# Nanobody substitutions at the surface of an arsenate reductase

The target was an arsenate reductase from Gammaproteobacteria, a type of enzyme that converts arsenate to arsenite. The binding site spanned helices and loops in which arginines and lysines lay among small residues such as glycine, threonine and alanine.

Target sequence: MITLYGIPNCDTVKRARQRLDAGNIQYRFHDFRRDGLEPALAQHWLQQLGADTVLNRRGTSWRALPDADKTDLDTARASALIVAHPSIVKRPVFDRDGALRVGFAKGEEDAVLAWLKG

Starting nanobody sequence: QVQLVESGGGLVQAGDSLRLSCAASGRTDDIDLMAWFRQAPGKEREFVAAITLFEETTYYADSVRGRFTISKDNAKNTVNLRMNSLKSEDTAIYYCAAVEDYSEDLIVIPRLYAYWGQGTQVTVSS

The predicted pose of the binder on its target:
Amino acid sequence: MITLYGIPNCDTVKRARQRLDAGNIQYRFHDFRRDGLEPALAQHWLQQLGADTVLNRRGTSWRALPDADKTDLDTARASALIVAHPSIVKRPVFDRDGALRVGFAKGEEDAVLAWLKG
Amino acid sequence: QVQLVESGGGLVQAGDSLRLSCAASGRTDDIDLMAWFRQAPGKEREFVAAITLFEETTYYADSVRGRFTISKDNAKNTVNLRMNSLKSEDTAIYYCAAVEDYSEDLIVIPRLYAYWGQGTQVTVSS
């Protein structure tokens, strides 16, 4: 089972879904702006991937947060921040039977698709 | 690191047209949206237009809607701003900006953009 986590209006998420659909890759889409992210899931991602991988520090939603909220983050504080502001998470996040991969950069598309099929 | 370089500025007369270009280089794979801002002397930087790089959805400030057109050159990592029917109030330094992720309600806020060019001067004489 493949789950694609993202936000439907995000340009990169739209591009990822187009490529997965064109490749006939079956997946479940989880809209984390509409449905949020469970605290345990956010903590799991942070533990498995690290905050630098999970958080999109170059996005508008991250940059809109008060500086005090972004200082000296540990896993618990980062998880709480993600639950309160899911839009600060990099997207898409792919979960293939518990294995995680983040992003769909233009230079990485074919590698991600191959990974999803494997 | 992403570098943005604007070009095409200059001195024109009211009613003329002008085309600005912004070339993006470096680690551009994660850039989702590019935008133009402008700053007139003594004023704050204000939003002009933006475009998303995959679906090419466009956004415009009300003051330029119908006169300015933002577009993307797919082959060159270049975003263009065609400015028609220029007015003296369009006189400003025009800045290209880029961000890896956006919310539609936040695209007009300059401080939220991660990358900026050096700017190009547009002067519209009467």
């Amino acid at each position: 089972m493949i789950t694609l986590y993202g936000i439907p209006n995000c340009d990169t998420v739209k591009r990822a879904r187009q490529r997965l659909d064109a490749g006939n890759i079956q997946y479940r889409f989880h809209d984390f702006r509409r449905d949020g992210l469970e605290p345990a899931l956010a903590q799991h991602w942070l533990q498995q991937l690290g905050a630098d991988t999970v958080l999109n520090r170059r996005g508008t939603s991250w940059r809109a947060l008060p500086d005090a909220d972004k200082t000296d983050l540990d896993t618990a504080r980062a998880s709480a921040l993600i639950v309160a502001h899911p839009s600060i998470v990099k997207r898409p996040v792919f979960d293939r039977d518990g294995a995680l991969r983040v992003g769909f950069a233009k230079g990485e598309e074919d590698a991600v698709l191959a990974w999803l099929k494997g | 690191q992403v570098q943005l370089v604007e070009s095409g500025g200059g001195l024109v007369q009211a009613g003329d047209s002008l085309r600005l270009s912004c070339a993006a280089s470096g680690r551009t794979d994660d850039i989702d949206l590019m935008a133009w801002f402008r700053q007139a002397p003594g004023k704050e930087r204000e939003f002009v237009a933006a475009i998303t790089l995959f679906e090419e959805t466009t956004y415009y400030a009300d003051s330029v809607r119908g006169r300015f057109t933002i577009s993307k050159d797919n082959a060159k990592n270049t975003v263009n701003l065609r400015m028609n029917s220029l007015k003296s109030e369009d006189t400003a330094i025009y800045y290209c900006a880029a961000v890896e992720d956006y919310s539609e309600d936040l695209i007009v806020i300059p401080r939220l953009y991660a990358y900026w060019g050096q700017g190009t001067q547009v002067t519209v004489s009467s």

All structures and outcomes came from a structure prediction model rather than experiment, and real binding may differ. Each variant was built on the best design up to that point, called the current lead. Residues are numbered sequentially along each chain, not by an antibody scheme, and belong to the nanobody unless marked as the target's.

## CDR3 along the centre of the site

The first variant was L106→I/R111→G, both in CDR3. L106 had rested against target T60, while R111 only grazed target R63 and A64. Predicted binding was reduced. The model could not place this variant reliably, leaving no contacts to show which substitution was responsible.

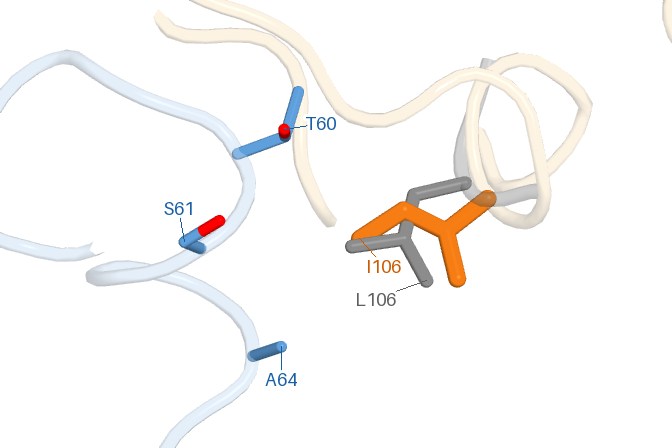
L106→I beside target T60, S61 and A64, with the old side chain in gray, the new one in orange and target residues in blue. Dashes in these pictures mark polar contacts in a single prediction; the description keeps to bonds found in a majority of the models.

Y102→L replaced a tyrosine that hydrogen-bonded to the backbone of target N9. The substitution was predicted to weaken binding, and no dependable complex emerged. Leucine lacks both the hydroxyl and the aromatic ring, so either loss could have mattered.

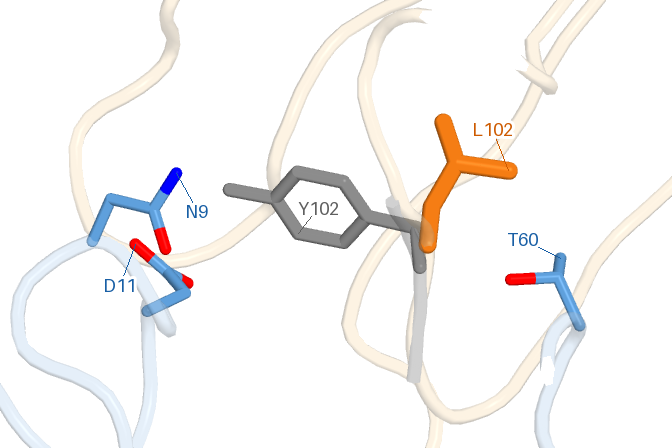
Y102→L with target N9, D11 and T60.

## CDR1 and the flanks of CDR3

D29→H/D30→W/E100→Q replaced three acids. In CDR1, D29 had hydrogen-bonded to the backbone of target G107, and D30 had brushed target A105. In CDR3, E100 had lain against target R58, sharing a backbone hydrogen bond with it. Predicted binding fell sharply, and the nanobody's position became uncertain. Removing so much negative charge may have been costly beside a basic surface.

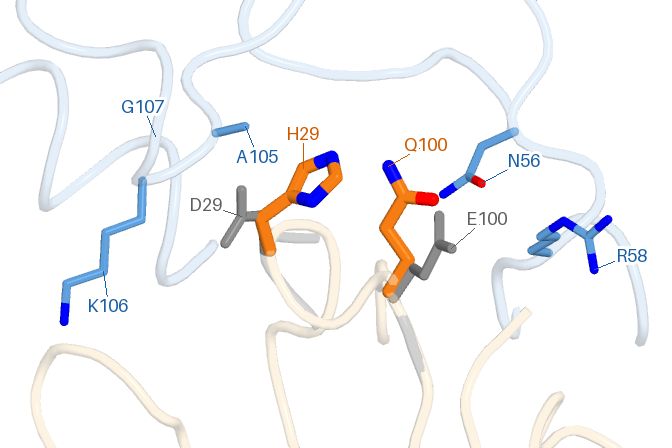
D29→H and E100→Q near target R58, A105, K106 and G107.

D30→W/L112→V paired the same tryptophan with a change at L112, which had touched target T60, R63 and A64. This variant was predicted to strengthen binding and became the current lead. W30 settled against target G103 and A105, while V112 kept the leucine's contacts, including a backbone hydrogen bond to target R63. L106, R111 and A114 gained contacts with target R63 or A64, although D29 lost its hydrogen bond. The smaller valine may have let CDR3 sit closer, but its effect could not be separated from the tryptophan's.

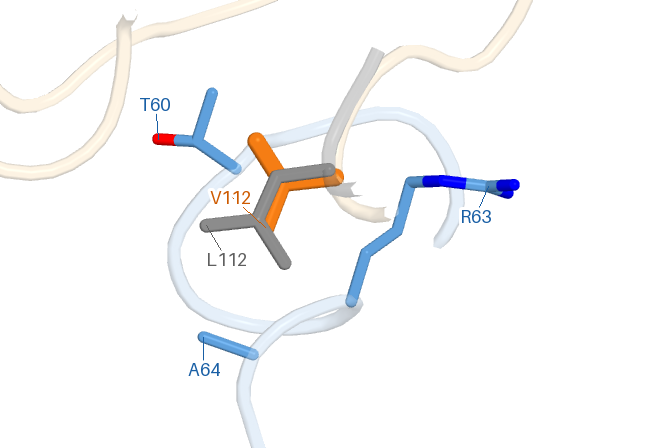
L112→V against target T60, R63 and A64.

Y113→W enlarged a residue whose backbone hydrogen-bonded to target R63. Predicted binding improved, and the substitution was carried forward. Tryptophan made the same bond and nothing new, so the contacts did not explain the gain.

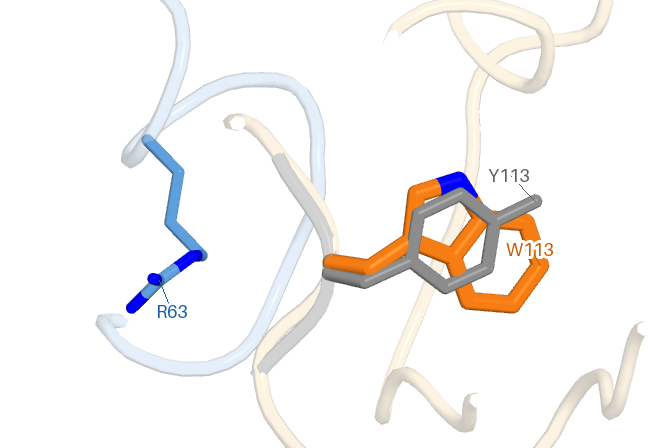
Y113→W beside target R63.

## The middle of CDR3 and the loops around target D11

Y102→F removed the hydroxyl from a tyrosine that, in the current lead, only skimmed target N9, D11, T60 and R91. Predicted binding was essentially unchanged, and the variant was not kept. F102 leaned on target T60. Together with the leucine result, this suggested that the ring mattered more than the hydroxyl.

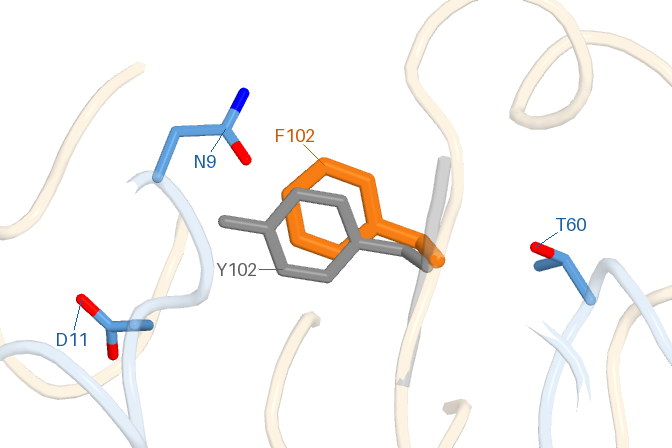
Y102→F among target N9, D11 and T60.

T52→I/L53→P/D101→L altered two loops. In CDR2, T52 had touched target D11 and the L53 backbone had hydrogen-bonded to it. D101 had formed hydrogen bonds with target N56 and T60 and a salt bridge with target R91. By the model, the variant was far less likely to bind, and it had no well-defined placement. Proline lacks a backbone amide hydrogen and leucine cannot replace a carboxylate's polar bonds, so either loop may have lost its hold.

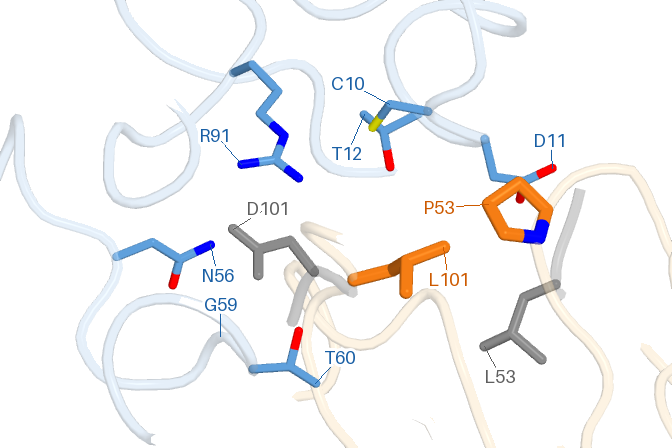
D101→L and L53→P laid onto the earlier design's pose, near target D11, N56, T60 and R91.

E100→D/Y102→F shortened the acid lying against target R58 and again replaced the loosely engaged tyrosine. Predicted binding held level, so the current lead remained. D100 preserved the backbone bond to target R58, which plausibly depended little on side-chain length. F102 met target T60, while D101 lost some contact with target G59 and T60.

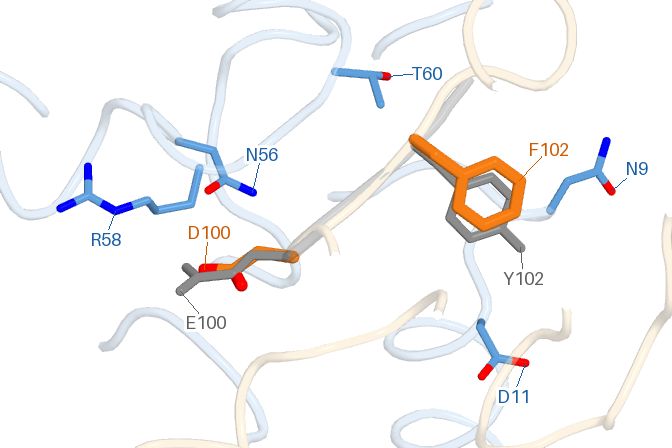
E100→D and Y102→F with target N9, N56, R58 and T60.

In D32→E/Y102→D, the same tyrosine changed along with CDR1 residue D32, which had hydrogen-bonded to both the side chain and backbone of target T12. The pair was predicted to diminish binding. E32 no longer bonded to that backbone, D102 made only glancing contacts, and D101 lost its backbone pairing with target T60. The longer acid may have fitted poorly, or the loss of the ring and an added charge near target D11 may have been unfavorable.

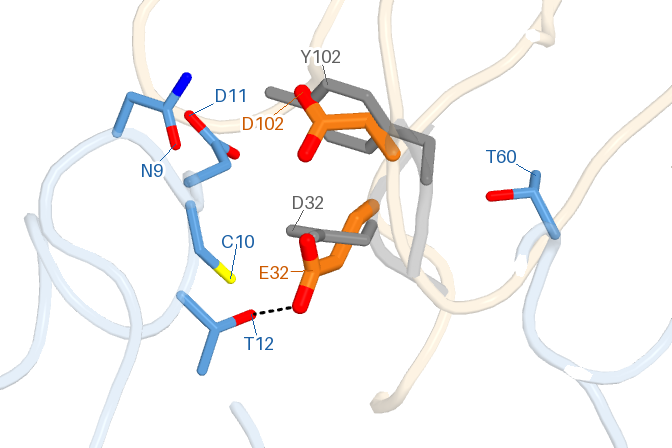
D32→E and Y102→D around target N9, D11, T12 and T60.

## CDR3 against target R58, T60 and R91

L106→I/Y115→I changed a leucine touching target T60 and A64 and a tyrosine resting on target R58. Predicted binding weakened. I106 kept only target T60, I115 found no stable partner, and W30 shifted from target G103 and A105 to target R58. Aromatic rings pack well against arginine, so losing the tyrosine was a plausible cause, though not an isolated one.

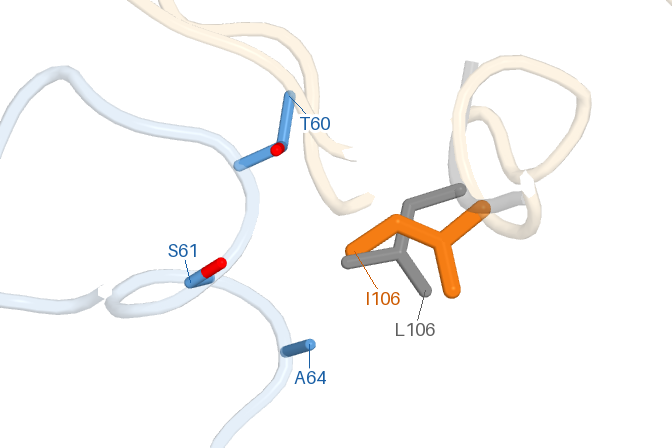
L106→I next to target T60, S61 and A64.

V99→Q/Y102→D/W113→Y replaced a valine touching target T60, the lightly contacting tyrosine, and the tryptophan whose backbone bonded to target R63. A large drop in predicted binding followed, with no trustworthy complex to inspect. The variant undid an earlier gain and made two largely nonpolar side chains polar, any of which could have contributed.

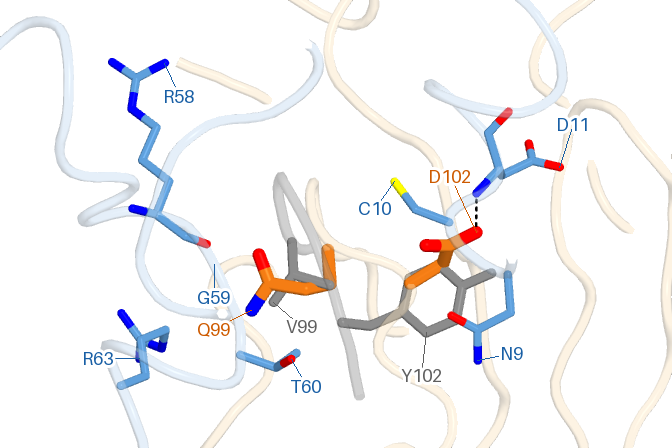
Y102→D and V99→Q near target D11, R58, G59 and T60.

E100→D/D101→Q/A114→P involved the glutamate on target R58, the aspartate salt-bridged to target R91, and an alanine touching target R58 and R63. The combination was predicted to boost binding and became the current lead. Q101 gave up the salt bridge but hydrogen-bonded to the backbone of target R91, retaining bonds to target N56 and T60. D100 and P114 kept their predecessors' contacts, and D29 gained a backbone bond with target K106. Glutamine's reach and proline's rigidity may both have helped, but neither was tested alone.

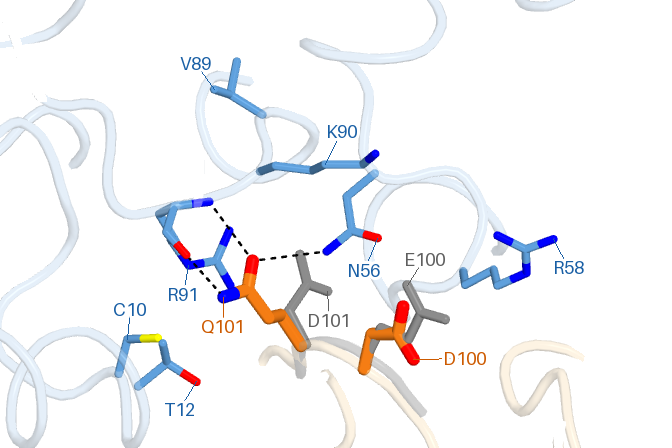
D101→Q and E100→D among target N56, R58, K90 and R91.

Y102→F/S103→D came next. Y102 now rested on target T60, while S103 hydrogen-bonded to target S61 and, through its backbone, to target T60. The model rated this variant more likely to bind, and both substitutions were retained. F102 stayed on target T60 and added a backbone bond to target R91, whereas D103 kept only its backbone bond. Since phenylalanine had been neutral earlier, the gain may have reflected the added negative charge or the ring's altered surroundings.

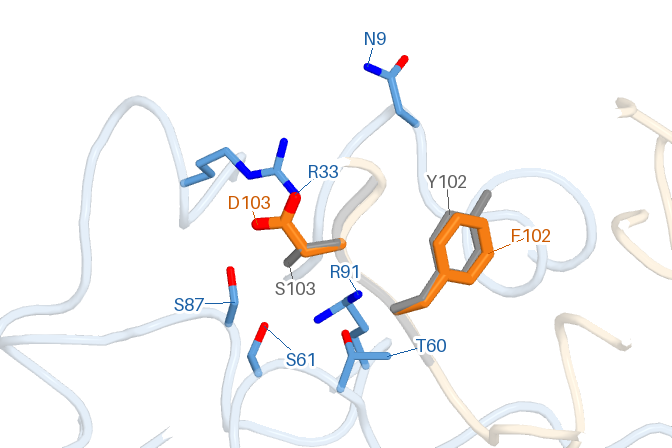
Y102→F and S103→D with target R33, T60, S61 and R91.

L106→I was then tested alone, at the leucine contacting target T60 and A64. It made no appreciable difference to predicted binding and was not adopted. I106 lost target A64, and D29 lost its contacts with target K106. This tolerance hinted that the accompanying substitutions had caused the earlier losses with isoleucine, although the backgrounds differed.

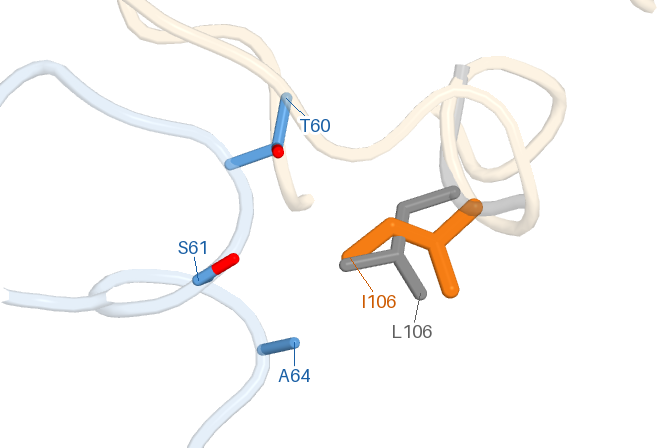
L106→I alongside target T60, S61 and A64.

## CDR1 and CDR3 across the site

In W30→E/D103→L/R111→N, the outgoing tryptophan had touched target A105, the aspartate's backbone had bonded to target T60, and the arginine had grazed target R63 and A64. Predicted binding stayed about the same, and the current lead stood. E30 formed a salt bridge with target K90, L103 kept the backbone bond while packing against target R33 and S87, and N111 remained peripheral. These positions appeared permissive, though gains and losses could have cancelled.

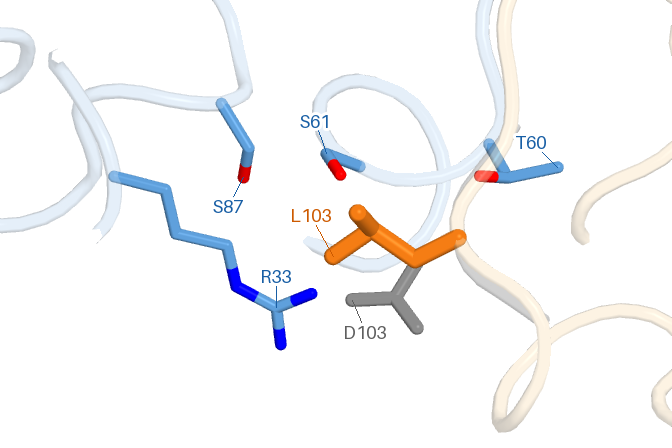
D103→L near target R33, T60, S61 and S87.

D32→A/L106→M/W113→F changed the aspartate bonded to target T12, the leucine on target T60 and A64, and a tryptophan that by now scarcely reached target R63. Predicted binding was greatly reduced, and the model settled on no clear arrangement. Alanine's inability to form side-chain hydrogen bonds offered one explanation, without excluding the other substitutions.

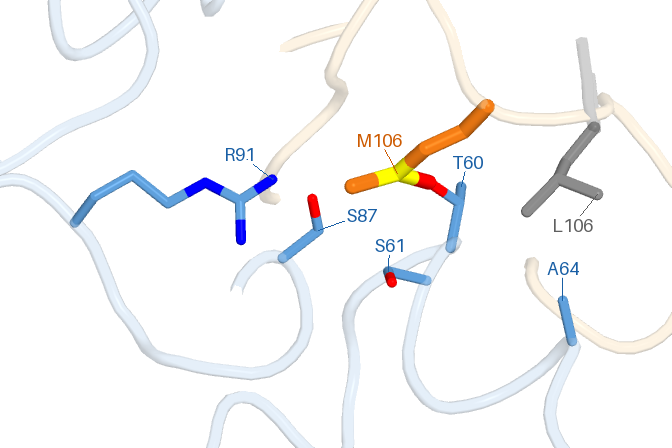
L106→M with target T60, S61, A64 and R91.

D32→T/V99→H altered that same partner of target T12 and the valine lying on target G59 and T60. The variant was predicted to weaken binding severely. T32 hardly met target D11 or T12. H99 kept the valine's packing and bonded to the backbone of target R58, but D100 and F102 lost their backbone bonds to target R58 and R91, respectively. Threonine probably could not stand in for the carboxylate, and the bulkier histidine may have displaced CDR3.

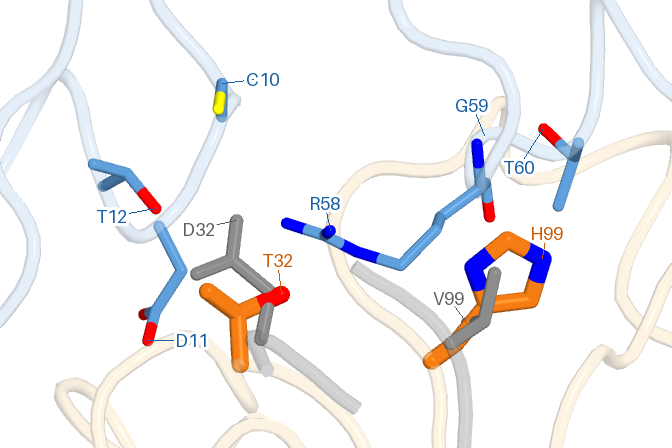
V99→H and D32→T beside target D11, T12, R58, G59 and T60.

## What the target's surface favored

The best design was the lead established by Y102→F/S103→D. It carried D30→W/E100→D/D101→Q/Y102→F/S103→D/L112→V/Y113→W/A114→P, had a confidently modelled interface, and was predicted to bind far better than the starting nanobody.

Final sequence: QVQLVESGGGLVQAGDSLRLSCAASGRTDWIDLMAWFRQAPGKEREFVAAITLFEETTYYADSVRGRFTISKDNAKNTVNLRMNSLKSEDTAIYYCAAVDQFDEDLIVIPRVWPYWGQGTQVTVSS

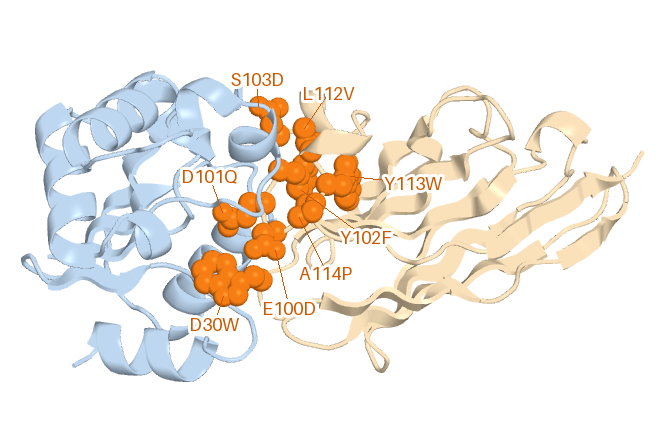
The final complex, with the target in pale blue, the nanobody in pale orange and side chains that differ from the start as orange spheres.

The predictions favored an interface carried by CDR3, with the backbone of residues 100 to 103 hydrogen-bonded to target R58, T60 and R91. The preferred side chains were a compact valine at 99, an acid at 100, a hydrogen-bonding residue such as glutamine at 101 and an aromatic ring at 102. Around target R58, T60, R63 and A64, they favored aliphatic residues at 106 and 112, proline or alanine at 114 and tyrosine at 115, with tryptophan at 113 for reasons the contacts left unclear.

The other loops supplied a second anchor, with D32 bonded to target T12 despite the like charge of nearby target D11, and T52, F54 and E55 against the same helix. Positions 30 and 103 accepted acidic or hydrophobic side chains. The predictions argued against losing the ring at 102 and, on the evidence of combined substitutions only, against replacing D32 or Y115, enlarging V99, introducing proline at 53 or leucine at 101, or stripping several acids at once from a binder facing this basic site.